User: What is the target?

Advisor: It is a carrier domain-containing protein from Actinomycetes, possibly a single domain of a larger chain. All structures and binding effects discussed here are computed, with none measured in a laboratory.

User: Here is the target sequence: MNGIEYEDFMAFMQRSLAADRPELADMPVGEFARCSLQDAGVDSLALTELVIRVNTRWGHEFSDRFLASPEIDVPARWWDQVAGSTHDFEKGDQ

And here is the starting design, an 84-residue minibinder: SLKKKFKKYWKKALKVLKERGYKEEVDFLEEHYDEIKEELWKAFLLVIENIDEDDEEAVIRIFLLAILILYYFLKRRLRRRRRR

A model of the two together, with the target as the first chain:
């Protein structure tokens, strides 16, 4: 497996969201991975920006089904999506 | 103007979502447009910060992401509102 490491991915998400949410910045990664982002005060605009940043950083395109689902609310589920395509070194994906 | 582009891209994005089989989601979003229009506008502005606003295909592709995420948030928001 080459490209993205779990801890790097989670730190990126956590850091990206922490600018307006200091409590997320101090949260242990295991707790962050399982939390409800909406319950932590993250709104849809912040998640949209994060999707764009993940795509910019790693070229990953999330599916419509994931984006419209409760899975968008939990960071560990974002990792499940990204880890499922870790061998895609080209920009073409589904 | 940007408002014209926003309205155009909103209509086209909804058409794409209907073509992909998300008619019920589109109907729901249209039903609640007045509640979410400012959130949609802010999302559009975020999209064109990252993408040339004249690259229609790219704008619509990324704007769809914002719309789907907002759909989830709106449904959850309305569920919580009814739990009073």
């Amino acid at each position: 497996m080459n490209g993205i490491e779990y801890e790097d991915f989670m730190a990126f998400m956590q850091r990206s969201l922490a600018a307006d949410r200091p409590e997320l910045a101090d949260m242990p990664v295991g707790e962050f991975a399982r939390c409800s982002l909406q319950d932590a005060g993250v709104d849809s605009l912040a998640l949209t920006e994060l999707v764009i940043r993940v795509n910019t950083r790693w070229g990953h395109e999330f599916s419509d089904r994931f984006l419209a689902s409760p899975e968008i609310d939990v960071p560990a589920r974002w990792w499940d999506q990204v880890a499922g395509s870790t061998h895609d070194f080209e920009k073409g994906d589904q | 103007s940007l408002k014209k582009k926003f309205k155009k891209y909103w209509k086209k994005a909804l058409k794409v979502l209907k073509e992909r089989g998300y008619k019920e989601e589109v109907d729901f979003l249209e039903e609640h447009y007045d509640e979410i229009k400012e959130e949609l506008w802010k999302a559009f502005l975020l999209v064109i910060e990252n993408i040339d606003e004249d690259d229609e295909e790219a704008v619509i592709r990324i704007f769809l992401l914002a719309i789907l995420i907002l759909y989830y948030f709106l449904k959850r928001r309305l569920r919580r509102r009814r739990r009073r």

What is the site like?

Advisor: It is mostly helical. The target offers nonpolar side chains such as Leu45, Leu47, Ile52, Leu67 and Ile72, along with acidic ones such as Asp39, Glu49, Asp64 and Asp73. The binder meets them mainly with its third helix. Each candidate is compared with the baseline, the best design so far.

User: The first change is N50Y, in the binder's second helix, where Asn50 only grazes target Ile52. Is this candidate predicted to bind more strongly than the baseline?

Advisor: Yes, the prediction is stronger binding. Tyr50 lies against target Glu49 and Ile52 and hydrogen-bonds to Glu49. Its long ring with a polar tip probably suits this mixed surface, which asparagine hardly reaches. N50Y joins the baseline.

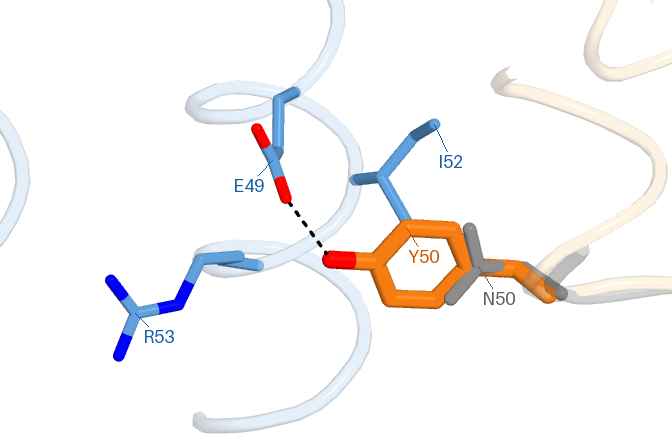
N50Y beside target Glu49, Ile52 and Arg53, with the old side chain gray, the new one orange and target residues blue. Dashes in these pictures mark polar contacts in a single prediction; the text counts only contacts that most of the models share.

User: In the third helix, Ile62 touches target Ile52, and Tyr72 covers target Ala68, Ser69, Pro70 and Ile72. How does I62T/Y72R bind compared with the baseline?

Advisor: About equally in the predictions, so the baseline stays. Thr62 still meets Ile52, Arg72 keeps the tyrosine's partners except target Ile72, and binder Ile69 gains target Val51. Arginine's long carbon stem may stand in for the ring.

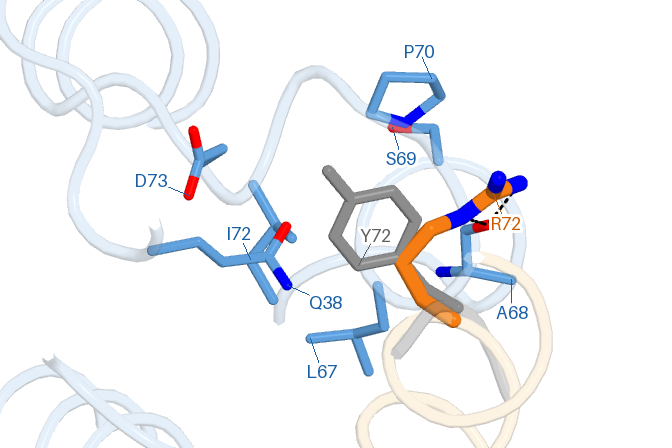
Y72R with target Gln38, Leu67 to Pro70, Ile72 and Asp73.

User: Ala43, in the second helix, just brushes target Leu45. Is the effect of A43L on affinity positive, negative or null?

Advisor: Negative, and predicted to be large. Leu43 touches target Leu45 and Thr48, so the added contact does not explain the loss. Perhaps the larger side chain keeps the surrounding helices from settling against the target.

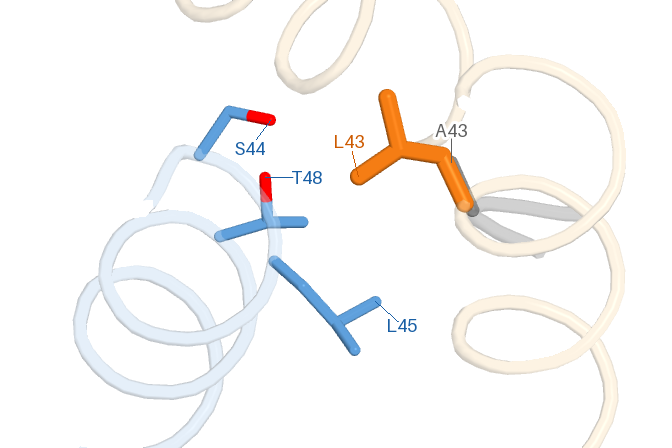
A43L near target Ser44, Leu45 and Thr48.

User: Leu68, in the third helix, rests against target Asp64, Leu67 and Ala68. Is binding diminished with L68Q?

Advisor: Yes, predicted binding falls sharply. Gln68 retains only Asp64, and binder Tyr22 loses its contact with that aspartate. A polar amide is probably a poor partner for the nonpolar Leu67 and Ala68.

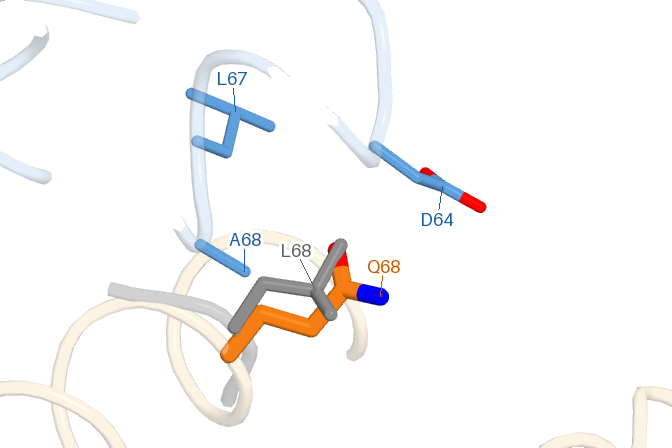
L68Q near target Asp64, Leu67 and Ala68.

User: A43L/F73M changes the alanine beside target Leu45 and also third-helix Phe73, which contacts target Gln38, Asp43, Ser44 and Leu47. Is it predicted to strengthen or weaken binding?

Advisor: To weaken it. Leu43 again meets target Leu45 and Thr48, Met73 keeps the phenylalanine's partners, and binder Glu39 gains a hydrogen bond to target Ser44. The loss is milder than with A43L alone, so flexible methionine may partly accommodate the leucine. Its effect by itself is unknown.

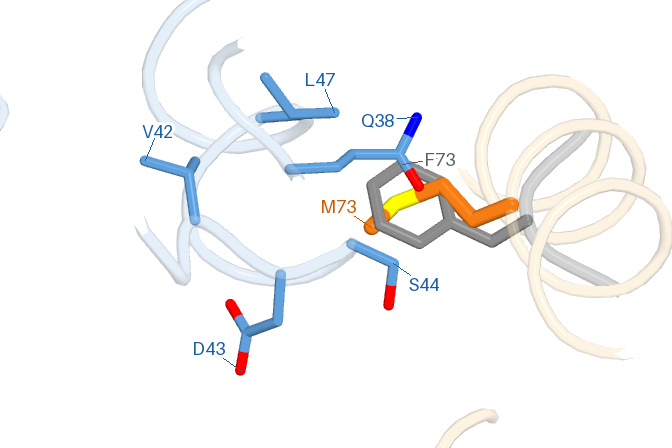
F73M among target Gln38, Val42, Asp43, Ser44 and Leu47.

User: Also in the third helix, Leu65 touches target Leu67, while Arg79 has no lasting contact with the target. Is L65A/R79E a stronger binder than the baseline?

Advisor: Yes, it is predicted to be stronger, and both changes are carried forward. Ala65 only skims target Val51 and Leu67, and Glu79 makes no stable contact. Binder Arg61 gains a salt bridge to target Glu61, while binder Ile69 loses target Thr48. The smaller residue might let the helix settle differently, or the glutamate might ease repulsion in the arginine-rich tail, but neither change can be credited separately.

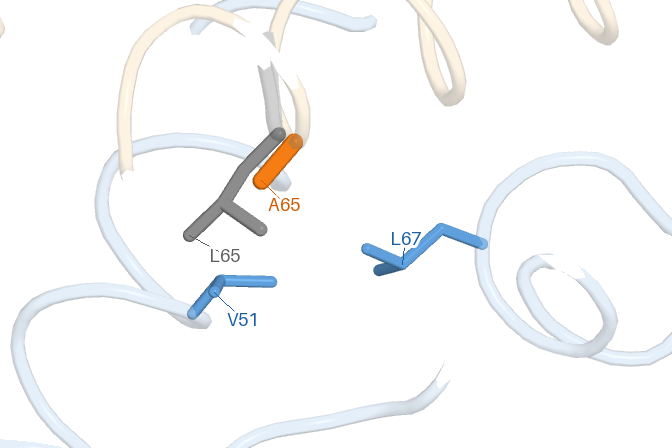
L65A near target Val51 and Leu67.

User: Second-helix Lys42 leans on target Leu45. Third-helix Arg76 touches and hydrogen-bonds to target Gln38, and forms salt bridges with target Asp39 and Asp73. How does K42R/R76N compare?

Advisor: Its modelled binding matches the baseline, which stays. Arg42 only grazes Leu45, and Asn76 keeps the hydrogen bond but loses the salt bridges. Those charge pairs may be worth little because water competes for them.

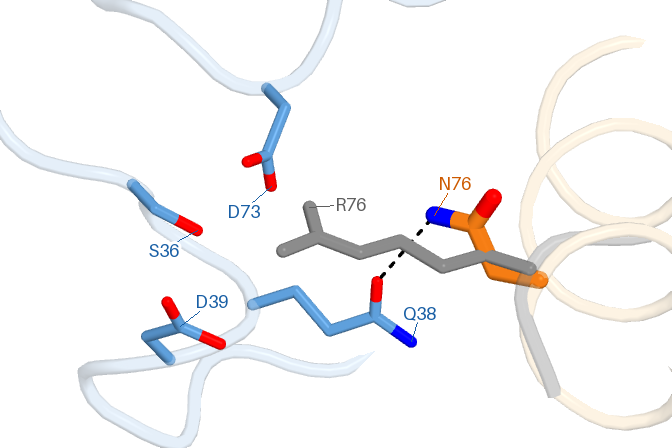
R76N with target Ser36, Gln38, Asp39 and Asp73.

User: Leu46, in the second helix, sits against target Leu45, Thr48 and Glu49, and Arg61 pairs with target Glu61. What is the effect of L46W/R61Y on affinity?

Advisor: Strongly negative in the predictions, and the binder adopts a different pose. Trp46 has no lasting hold on the target, while Tyr61 now touches target Asp43 and Leu45 and hydrogen-bonds to Asp43. Tryptophan may be too bulky for leucine's place, but the lost salt bridge could also contribute.

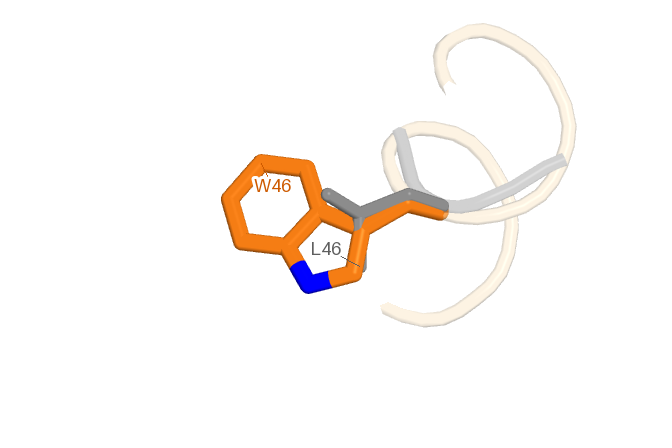
L46W, with the old binder laid onto the new pose and no target residue close enough to draw.

User: On the present baseline, Ala43 still only brushes target Leu45. Is binding diminished by A43L here?

Advisor: Yes, it is computed to be diminished. Leu43 reaches target Leu45 and Thr48, and binder Ile69 regains Thr48. However, binder Lys42 loses Leu45 and binder Arg61 loses its salt bridge. The extra bulk seems to shift other contacts out of place.

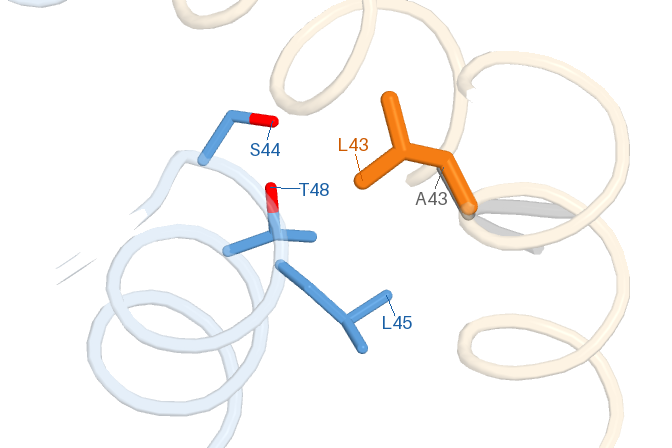
A43L alongside target Ser44, Leu45 and Thr48.

User: Ile69, in the third helix, nestles among target Ser44, Leu47, Leu67 and Ile72. Does I69F strengthen or weaken predicted binding?

Advisor: It weakens it. Phe69 keeps those partners and adds target Thr48, Val51 and Trp78, and binder Arg20, Tyr22 and Ala65 also gain contacts. But binder Leu68, Tyr71 and Tyr72 lose target Asp64, Ala68 and Ser69, respectively. The ring probably reaches further at the expense of its neighbors' fit.

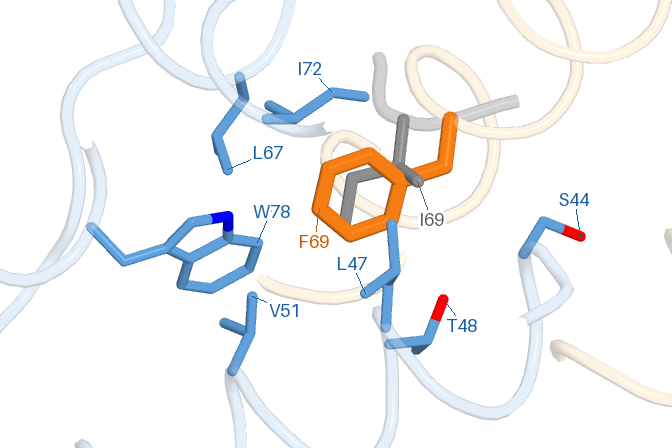
I69F among target Ser44, Leu47, Thr48, Val51, Leu67, Ile72 and Trp78.

User: Arg20, in the first helix, forms a salt bridge with target Asp64, and Tyr72 now covers target Ser69, Pro70, Ile72 and Asp73. Is R20K/Y72R stronger than the baseline?

Advisor: No, it is predicted to be equivalent and is not kept. Lys20 preserves the salt bridge, suggesting that either positive side chain serves. Arg72 trades target Asp73 for Ala68. Binder Tyr22 gains a hydrogen bond to the backbone of target Arg65, and binder Lys42 loses target Leu45.

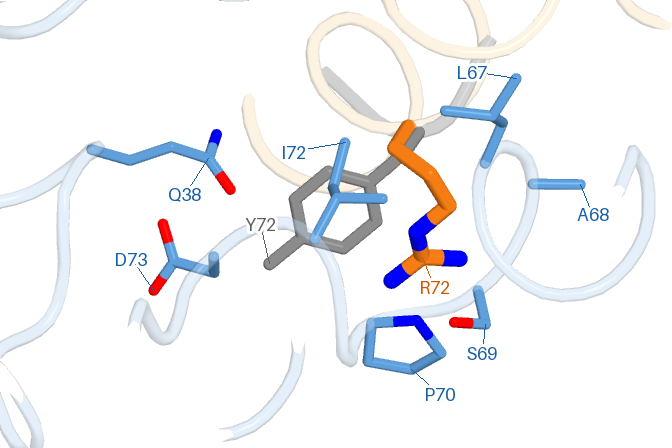
Y72R, from the R20K/Y72R candidate, with target Gln38, Leu67 to Pro70, Ile72 and Asp73.

User: How does Y72R bind on its own, replacing that same tyrosine over target Ser69, Pro70, Ile72 and Asp73?

Advisor: Much as the baseline does, according to the predictions, so tyrosine stays. Arg72 lies along target Ala68, Ser69, Pro70 and Ile72, and binder Tyr22 again bonds to the backbone of target Arg65. This position apparently accepts a long side chain without a ring, though the positive charge brings no evident benefit.

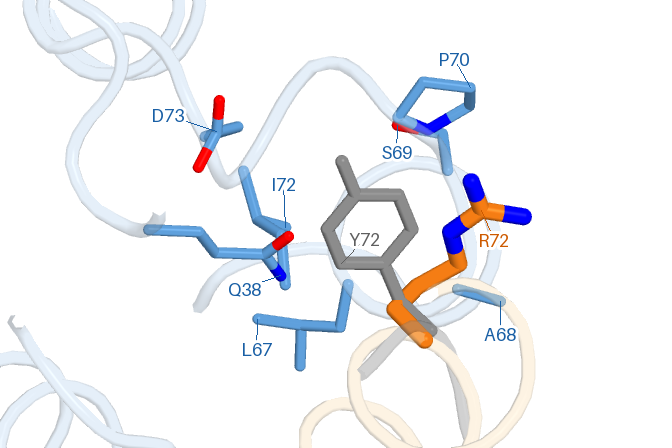
Y72R alone, with target Gln38, Leu67 to Pro70, Ile72 and Asp73.

User: Leu68 still spans target Asp64, Leu67 and Ala68. Is the effect of L68V positive, negative or null?

Advisor: Negative, with a large predicted loss. Val68 keeps Leu67 and Ala68 but misses Asp64. Binder Tyr71 loses target Ala68, although binder Leu46 gains target Ile52. Valine is nonpolar but short and less suited to helices, while glutamine has length but is polar. Together they suggest that both leucine's reach and its nonpolar character matter.

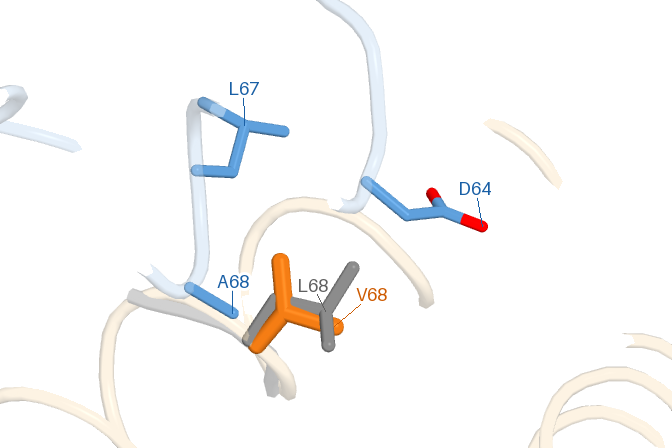
L68V near target Asp64, Leu67 and Ala68.

User: Does K42R alone, at the lysine resting on target Leu45, diminish binding?

Advisor: No, predicted binding is about unchanged, and the baseline stands. Arg42 touches Leu45 only lightly, so that contact probably contributes little. This also suggests that K42R was not masking a cost of R76N in the earlier pair.

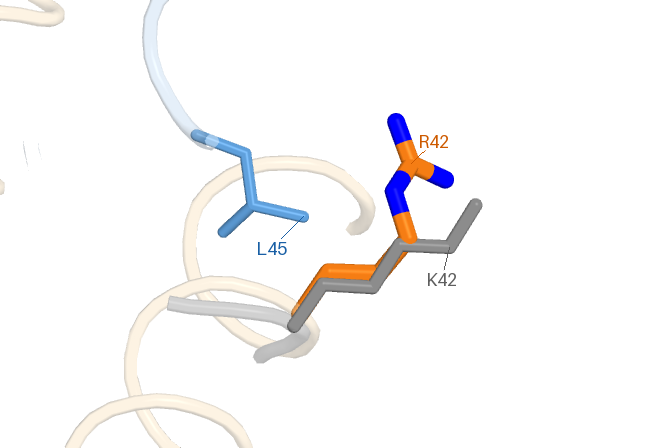
K42R beside target Leu45.

User: Ile48, in the second helix, makes no persistent contact with the target. Is I48L predicted to strengthen or weaken binding?

Advisor: Neither; predicted binding stays about the same, and the change is not kept. Leu48 also stays clear of the target, though binder Ile69 picks up target Thr48. Exchanging similar side chains away from the interface probably disturbs little.

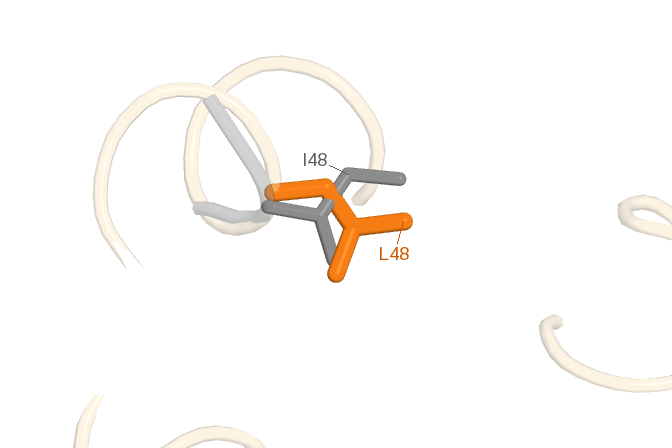
I48L, with no target residue close enough to draw.

User: Ala43 grazes target Leu45, and Arg80, near the end of the third helix, grazes target Gln38 and Asp39. Is A43W/R80H stronger than the baseline?

Advisor: No, it is predicted to be far weaker. Trp43 touches target Leu45 and Thr48 and hydrogen-bonds to Thr48, while His80 has no stable contact. Binder Glu39 gains a hydrogen bond to target Ser44, but binder Lys42, Leu46 and Tyr50 lose their packing against target Leu45, Thr48 and Glu49, respectively. Crowding at position 43 would agree with the leucine results, though R80H may share responsibility.

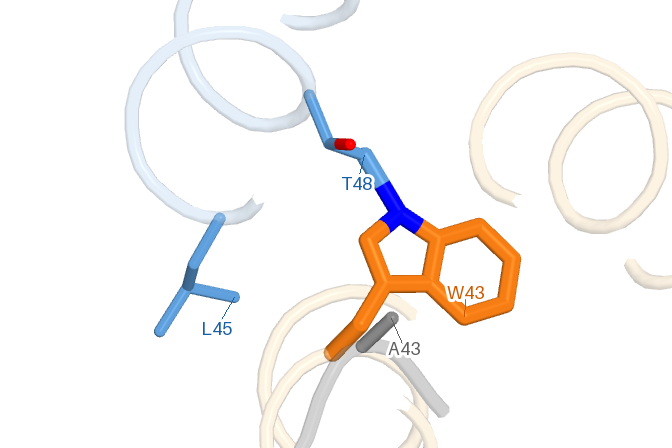
A43W near target Leu45 and Thr48.

User: Which design is best overall?

Advisor: The one carrying N50Y/L65A/R79E. It is predicted to bind far better than the starting design, and its interface is modelled with confidence.

Its sequence is: SLKKKFKKYWKKALKVLKERGYKEEVDFLEEHYDEIKEELWKAFLLVIEYIDEDDEEAVIRIFLAAILILYYFLKRRLERRRRR

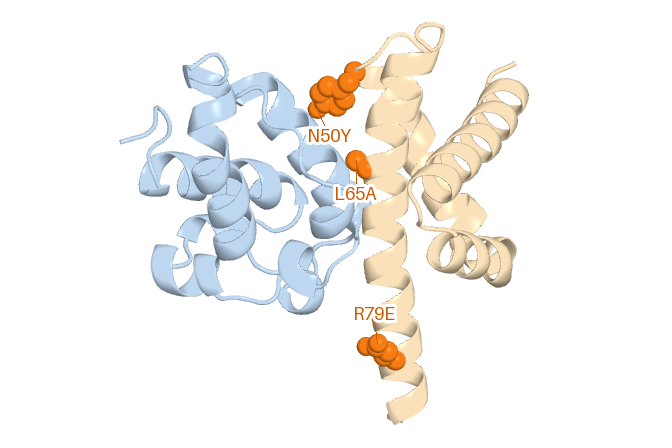
The final complex, with the target pale blue, the binder pale orange and the side chains that differ from the start as orange spheres.

User: So what does this target want from a binder?

Advisor: The predictions favor a closely fitted, largely nonpolar face on the binder's third helix. That means leucine at 68 against target Asp64, Leu67 and Ala68, and isoleucine at 69 among target Leu47, Leu67 and Ile72, with binder Phe73 nearby over target Asp43, Ser44 and Leu47. On the second helix, they favor a small residue at 43 and tyrosine at 50 to reach target Glu49 and Ile52, with binder Leu46 retained against target Leu45 and Thr48. Ala65 and Glu79 are favored as a pair.

Binder positions 20, 42, 48, 62, 72 and 76 appear more forgiving, accepting the replacements tried without a predicted gain. The predictions argue against bulk at 43, a shorter or polar residue at 68, phenylalanine at 69, and the L46W/R61Y combination. Added contacts here often come with weaker predicted binding, so a side chain should suit its space and leave its neighbors' fit intact.